Designing a minibinder against a bacterial cyclic nucleotide-binding domain

The surface that the binder covered, on a bacterial cyclic nucleotide-binding domain-containing protein, was part helix and part strand. Both parts presented hydrophobic side chains, with charged residues around them. The binder, a minibinder of 71 residues, met this surface with two helices.

Target sequence: MIRERIFKKGEFIFKEGESSYEMYLILKGRVKITKNNVVLNELKSGDFVGEMGVLDRRPRSATAEAIEDTVVQVLDSETLRKKMEEDPLIGALILTLVKRLRETDRRLVGG

Starting binder sequence: MSAEERAAAIERALDETEREFRRFRRRARREGERVAASGDPDARRRFFVDFLQGLVRLLERGARRLRRLLQ

Binder helix 1 ran past the target's L97, R100 and L101 toward L27. Helix 2 returned across the target's strand residues L25, F48 and L75 and ended near L89. Each mutant added a single mutation to the running best, which was initially the starting design. All structures and effects on binding described here were computed, not measured.

1. The first mutation was G62->I, in binder helix 2, where the glycine only grazed the target's L93. For binding to the target, it was predicted to be harmful, and the starting design was retained. The mutant could not be placed reliably on the target, so its contacts were unknown. A branched side chain may have needed more room than the glycine left.

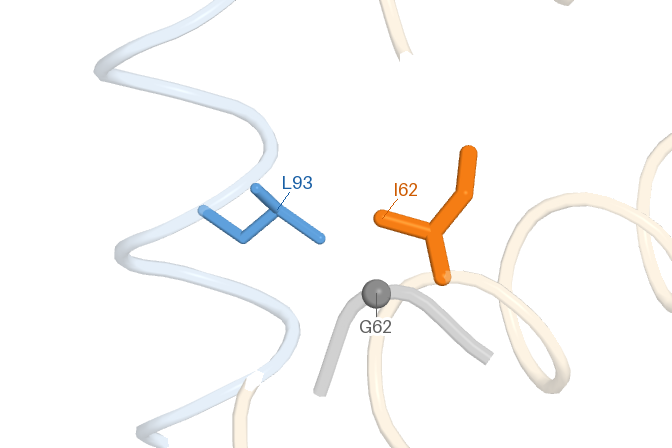
G62->I beside the target's L93, with the old side chain in gray, the new one in orange and target residues in blue. Each close-up shows one of several predicted models, with close polar atoms joined by dashes; only those that persist from model to model count as bonds in the text.

2. R25->F, in binder helix 1, replaced an arginine that formed salt bridges with the target's E51 and D105. Predicted binding improved, and this mutant became the running best. The phenylalanine lay against E51, while the binder's F21 gained the target's L55 and the binder's F48 lost the target's Q73. Covering nonpolar surface was probably worth more here than salt bridges, which must compete with water.

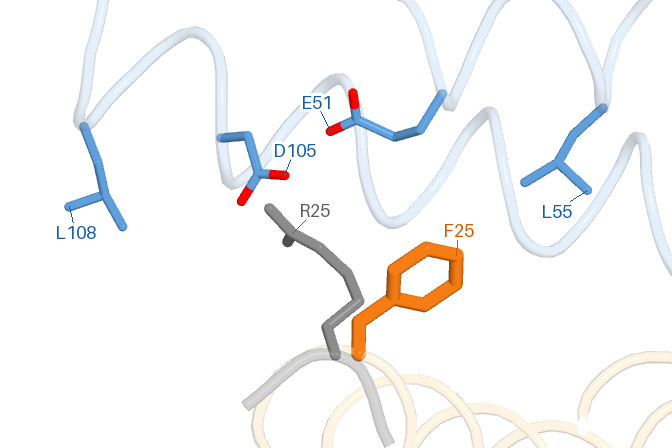
R25->F with the target's E51, L55, D105 and L108.

3. R44->F changed a helix 2 arginine that paired with the target's E4 and rested on L27. There was reason to expect weaker binding from this mutant, and it was dropped. No dependable model of the complex emerged. A rigid ring may have fitted poorly against the strands, where a flexible arginine could bend aside.

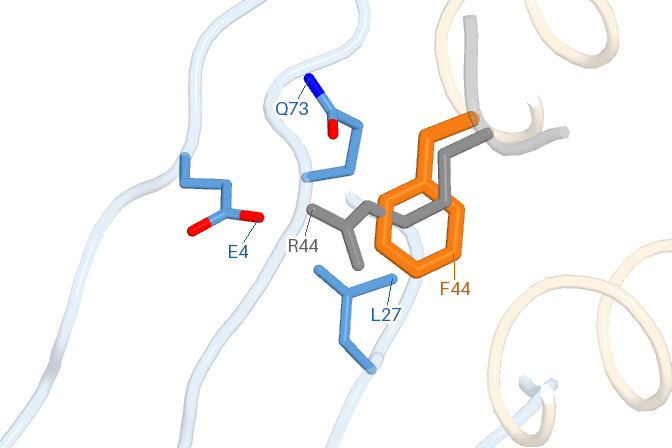
R44->F with the target's E4, L27 and Q73.

4. E60->N removed a helix 2 glutamate that formed a salt bridge with the target's K83. The computed effect on binding was essentially null, so E60 stayed. The asparagine hydrogen-bonded to the same lysine, and the binder's A63 picked up the target's I90. A neutral polar partner apparently served K83 about as well as a charged one.

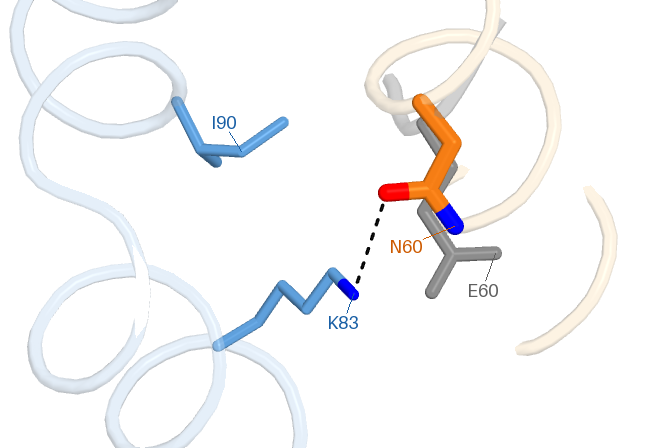
E60->N with the target's K83 and I90.

5. L14->F enlarged a helix 1 leucine that sat against the target's T96. The mutation was predicted to harm binding and was not kept. The position of the binder became uncertain, leaving no contacts to interpret. One possibility was that the ring was too bulky to lie against the target helix carrying T96 and R100.

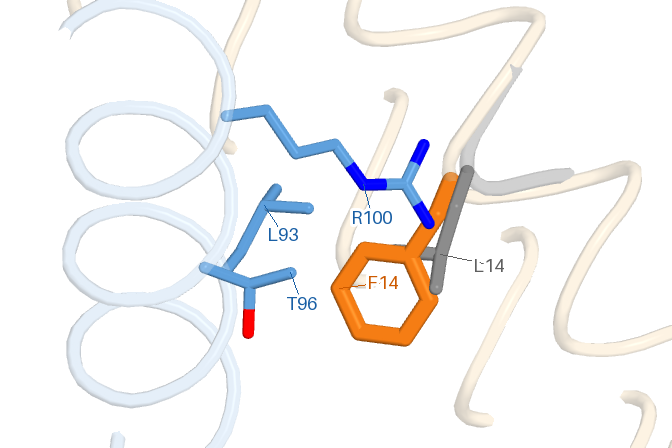
L14->F with the target's L93, T96 and R100.

6. F47->I altered a helix 2 phenylalanine that lay on the target's strand residues L25 and F48. Relative to the running best, modelled binding was about unchanged, and the phenylalanine was retained. Isoleucine kept L25 but lost the target's F48. In this design, at least, that aromatic contact seemed dispensable.

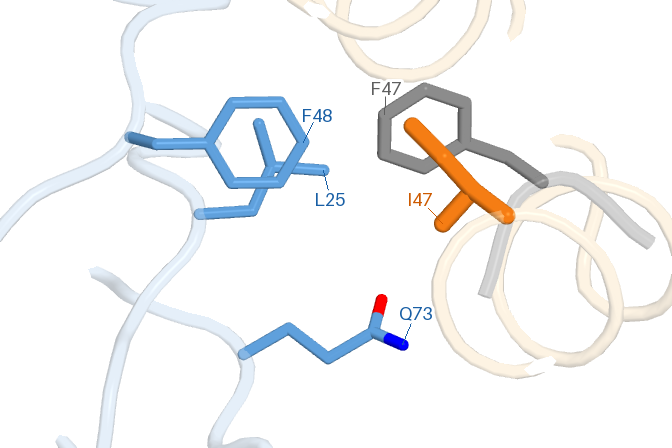
F47->I with the target's L25, F48 and Q73.

7. A63->M lengthened a helix 2 alanine in contact with the target's L89. Binding was expected to be much weaker, and the mutant was discarded. It gave no trustworthy bound structure. Because alanine already reached the target, methionine probably had nowhere to go without pushing the helices apart, much as suspected at neighboring position 62.

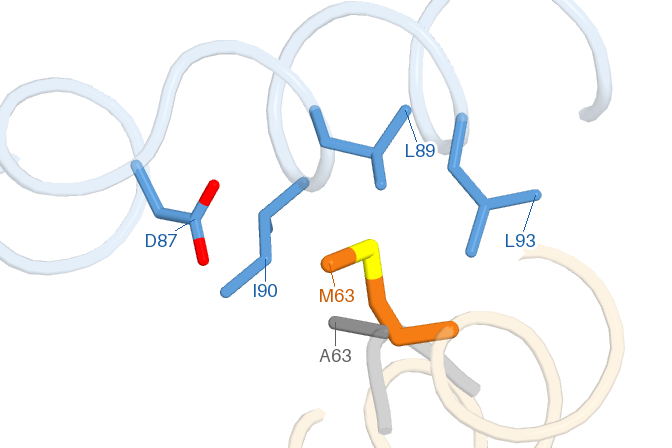
A63->M with the target's D87, L89, I90 and L93.

8. A28->L enlarged a helix 1 alanine that touched the target's F48. Its predicted effect on binding was negligible, and A28 stayed. Leucine touched the same ring. Elsewhere, the binder's E18, L55 and E60 gained packing against the target's L97, L80 and K83, respectively, while its F51 lost the target's F48 and its V56 lost K83. These shifts may have cancelled out.

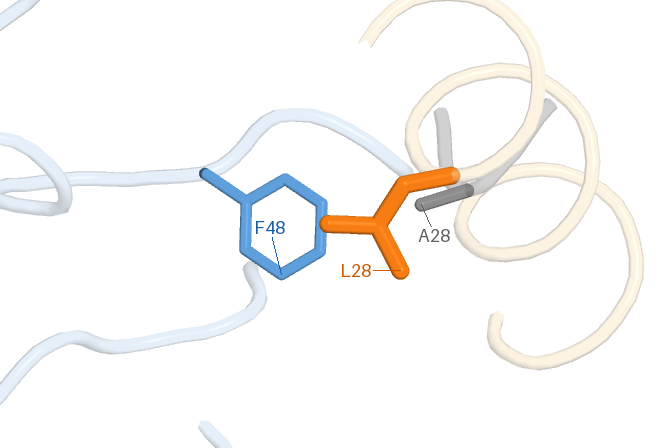
A28->L with the target's F48.

9. L59->F changed a helix 2 leucine nestled against the target's I90, L93 and I94. The mutation was predicted to benefit binding and entered the running best. The ring gave up I90, kept L93 and I94, and reached the target's L55 and L97, probably filling this hydrophobic hollow more completely. The binder's E18 and F25 also gained the target's L101 and F48, respectively, although the binder's R29 came near the like-charged target residue R107.

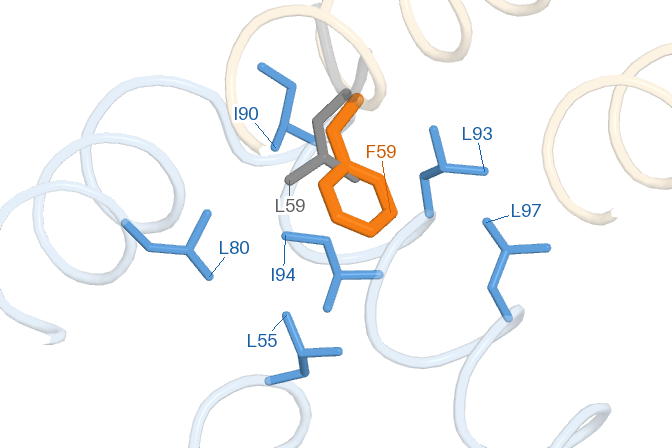
L59->F with the target's L55, L80, I90, L93, I94 and L97.

10. F47->M returned to the binder phenylalanine resting on the target's L25 and F48. Compared with the running best, computed binding deteriorated, so the mutation was set aside. Methionine preserved both contacts, but the binder's F25 and R29 lost the target's F48, and R29 lost its salt bridge with the target's E51. The cost may therefore have been indirect, through a shift in helix 1.

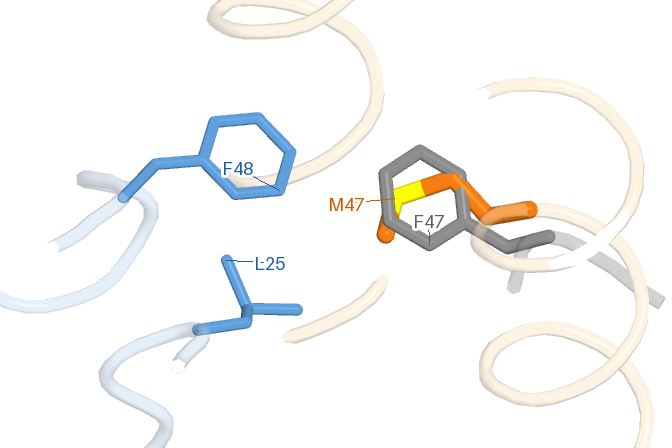
F47->M with the target's L25 and F48.

11. F47->L placed leucine at the same site, again replacing the ring on the target's L25 and F48. There was reason to expect weaker binding, and F47 remained. Leucine scarcely reached L25, the binder's F25 and R29 again lost the target's F48, and its L14 lost the target's T96. The ring may have helped seat helix 1. Isoleucine had been tolerated, but before L59->F, and the contacts did not fully explain the difference.

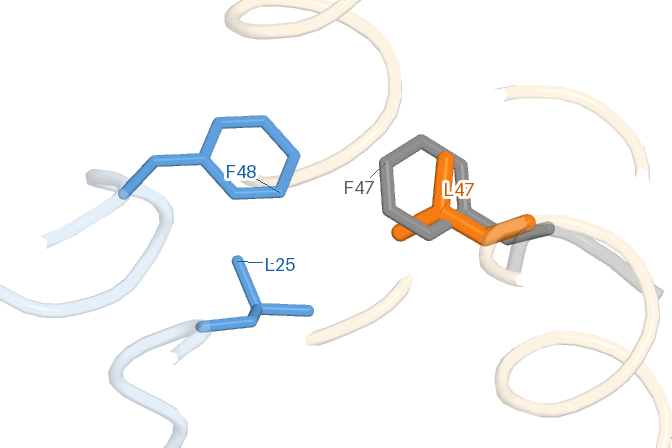
F47->L with the target's L25 and F48.

12. R22->K replaced a helix 1 arginine that leaned on the target's L101, hydrogen-bonded to T104 and formed a salt bridge with D105. The modelled effect on binding was close to null, and the arginine was kept. Lysine retained only the L101 contact, suggesting that the polar interactions contributed little.

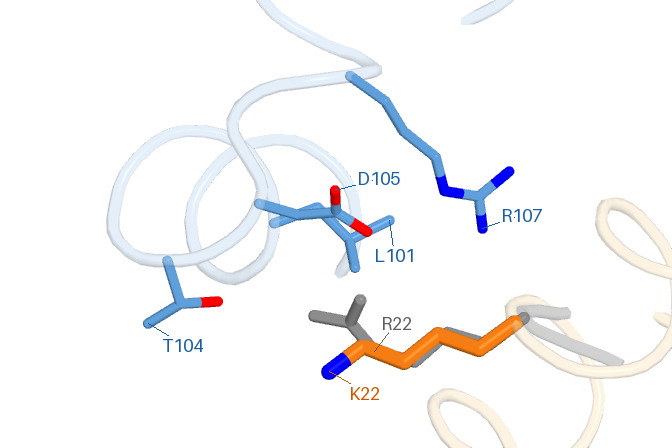
R22->K with the target's L101, T104, D105 and R107.

13. F59->I exchanged the binder ring lying among the target's L55, L93, I94 and L97 for a smaller, branched side chain. For binding, this was predicted to be very harmful, and it was rejected. The complex could no longer be modelled with confidence. Isoleucine probably left the hollow underfilled, and its branching close to the backbone may have suited the helix poorly.

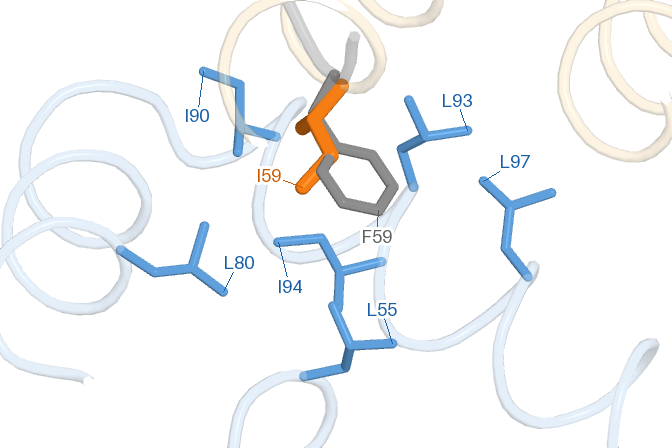
F59->I with the target's L55, L80, I90, L93, I94 and L97.

14. F21->L shrank a helix 1 phenylalanine that contacted the target's M52, L55 and L101. Predicted binding improved, making this mutant the running best. Leucine settled on the target's L97 and L101. The binder's F25 traded the target's F48 for M52, its E18 moved its packing from L101 to R100, and its L14 lost T96. With rings now at binder positions 25 and 59, a smaller residue between them may have eased crowding.

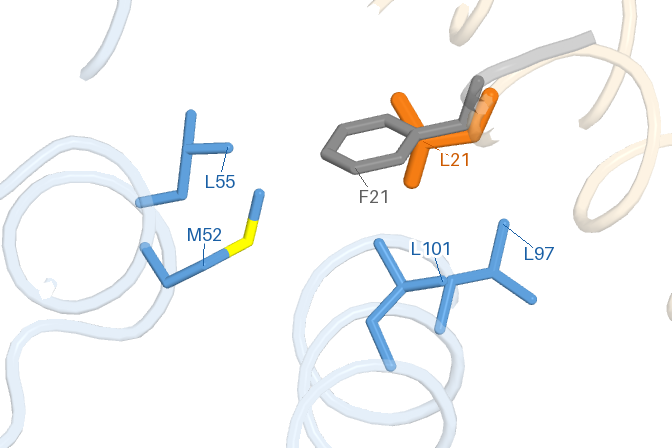
F21->L with the target's M52, L55, L97 and L101.

15. F59->L restored the original residue at a binder position whose ring now touched the target's L93 and I94. Binding was expected to weaken, so F59 was retained. Leucine reached only I94, although the binder's L14 regained the target's T96. The preference for phenylalanine thus survived the change at position 21, consistent with a hollow that needed the larger side chain.

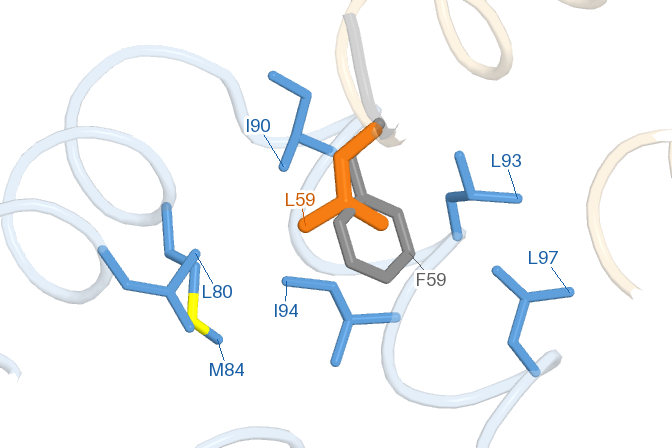
F59->L with the target's L80, M84, I90, L93, I94 and L97.

16. R44->A trimmed the binder arginine that paired with the target's E4 and lay on L27. The computed effect on binding was favorable, and the mutation joined the running best. Alanine lost the salt bridge but touched L27 and Q73, and the binder's F48 gained the target's M23, Y24 and V74. A small residue probably let helix 2 settle closer to the strands, which would also account for the poor showing of phenylalanine here.

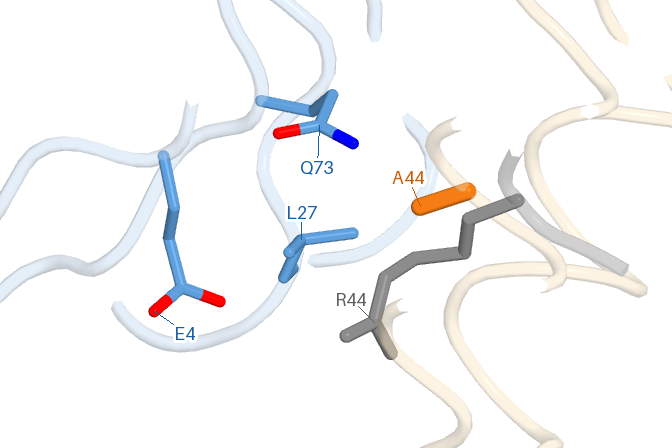
R44->A with the target's E4, L27 and Q73.

17. G32->A added a methyl group to a helix 1 glycine that made only glancing contact with the target's L25 and G46. It was predicted to be inconsequential for binding and was not carried forward. Alanine touched the target's F48, but the added contact was presumably too small to matter.

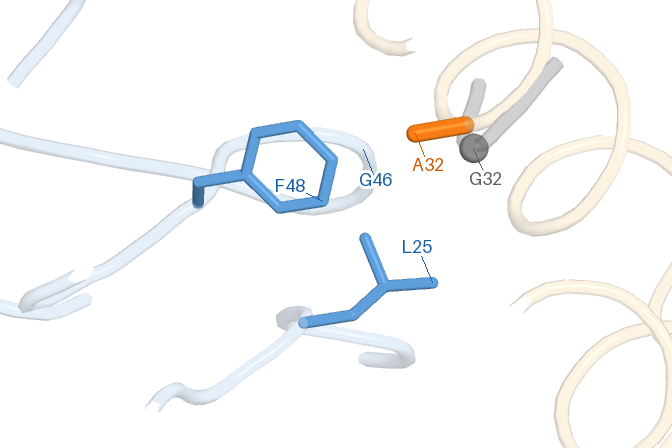
G32->A with the target's L25, G46 and F48.

18. A36->V enlarged a helix 1 alanine resting on the target's L27. Relative to the running best, modelled binding deteriorated, and A36 stayed. Valine touched the target's L25, L27, S45 and G46, yet the binder's A44 lost the target's Q73. The extra bulk may have propped the binder away from the strands, so a wider set of contacts need not mean a better fit.

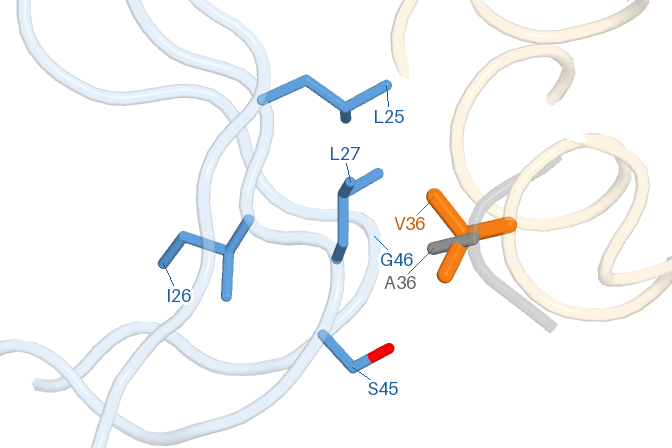
A36->V with the target's L25, I26, L27, S45 and G46.

The best design overall was mutant 16, which combined F21->L, R25->F, R44->A and L59->F. It was predicted to bind far better than the starting design, and its interface was modelled with confidence.

Final binder sequence: MSAEERAAAIERALDETERELRRFFRRARREGERVAASGDPDAARRFFVDFLQGLVRLFERGARRLRRLLQ

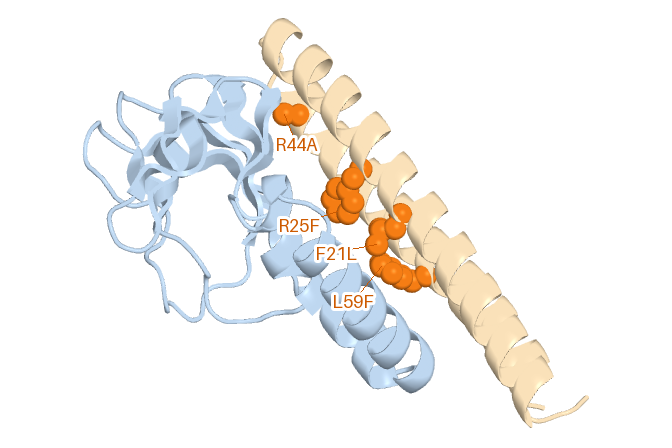
The whole final complex, with the target in pale blue, the binder in pale orange and the side chains that differ from the start as orange spheres.

Taken together, the predictions favored well-fitted hydrophobic side chains on both parts of the target. On the helical part, they favored phenylalanine at binder position 59, against the target's L55, L93 and I94, and at position 25, over E51, M52 and L55. With those rings present, leucine was preferred at position 21, against the target's L97 and L101. On the strands, they favored alanine at binder position 44 and retaining phenylalanine at 47. The binder's F48 also made extensive contact there, though it was never mutated.

The charged pairs that were tested seemed to matter less. Salt bridges at binder positions 22 and 60 could be lost with little predicted change, and those at 25 and 44 were given up in favorable mutations. The acidic binder residues E11, D15 and E18 around the target's R100 remained untested, as did the binder's R67 beside the target's D87. The predictions argued against smaller aliphatic residues at binder position 59, methionine or leucine at 47, and rings at 14 or 44. They also disfavored added bulk at 36, 62 and 63, where small residues appeared to let the binder lie close to the target.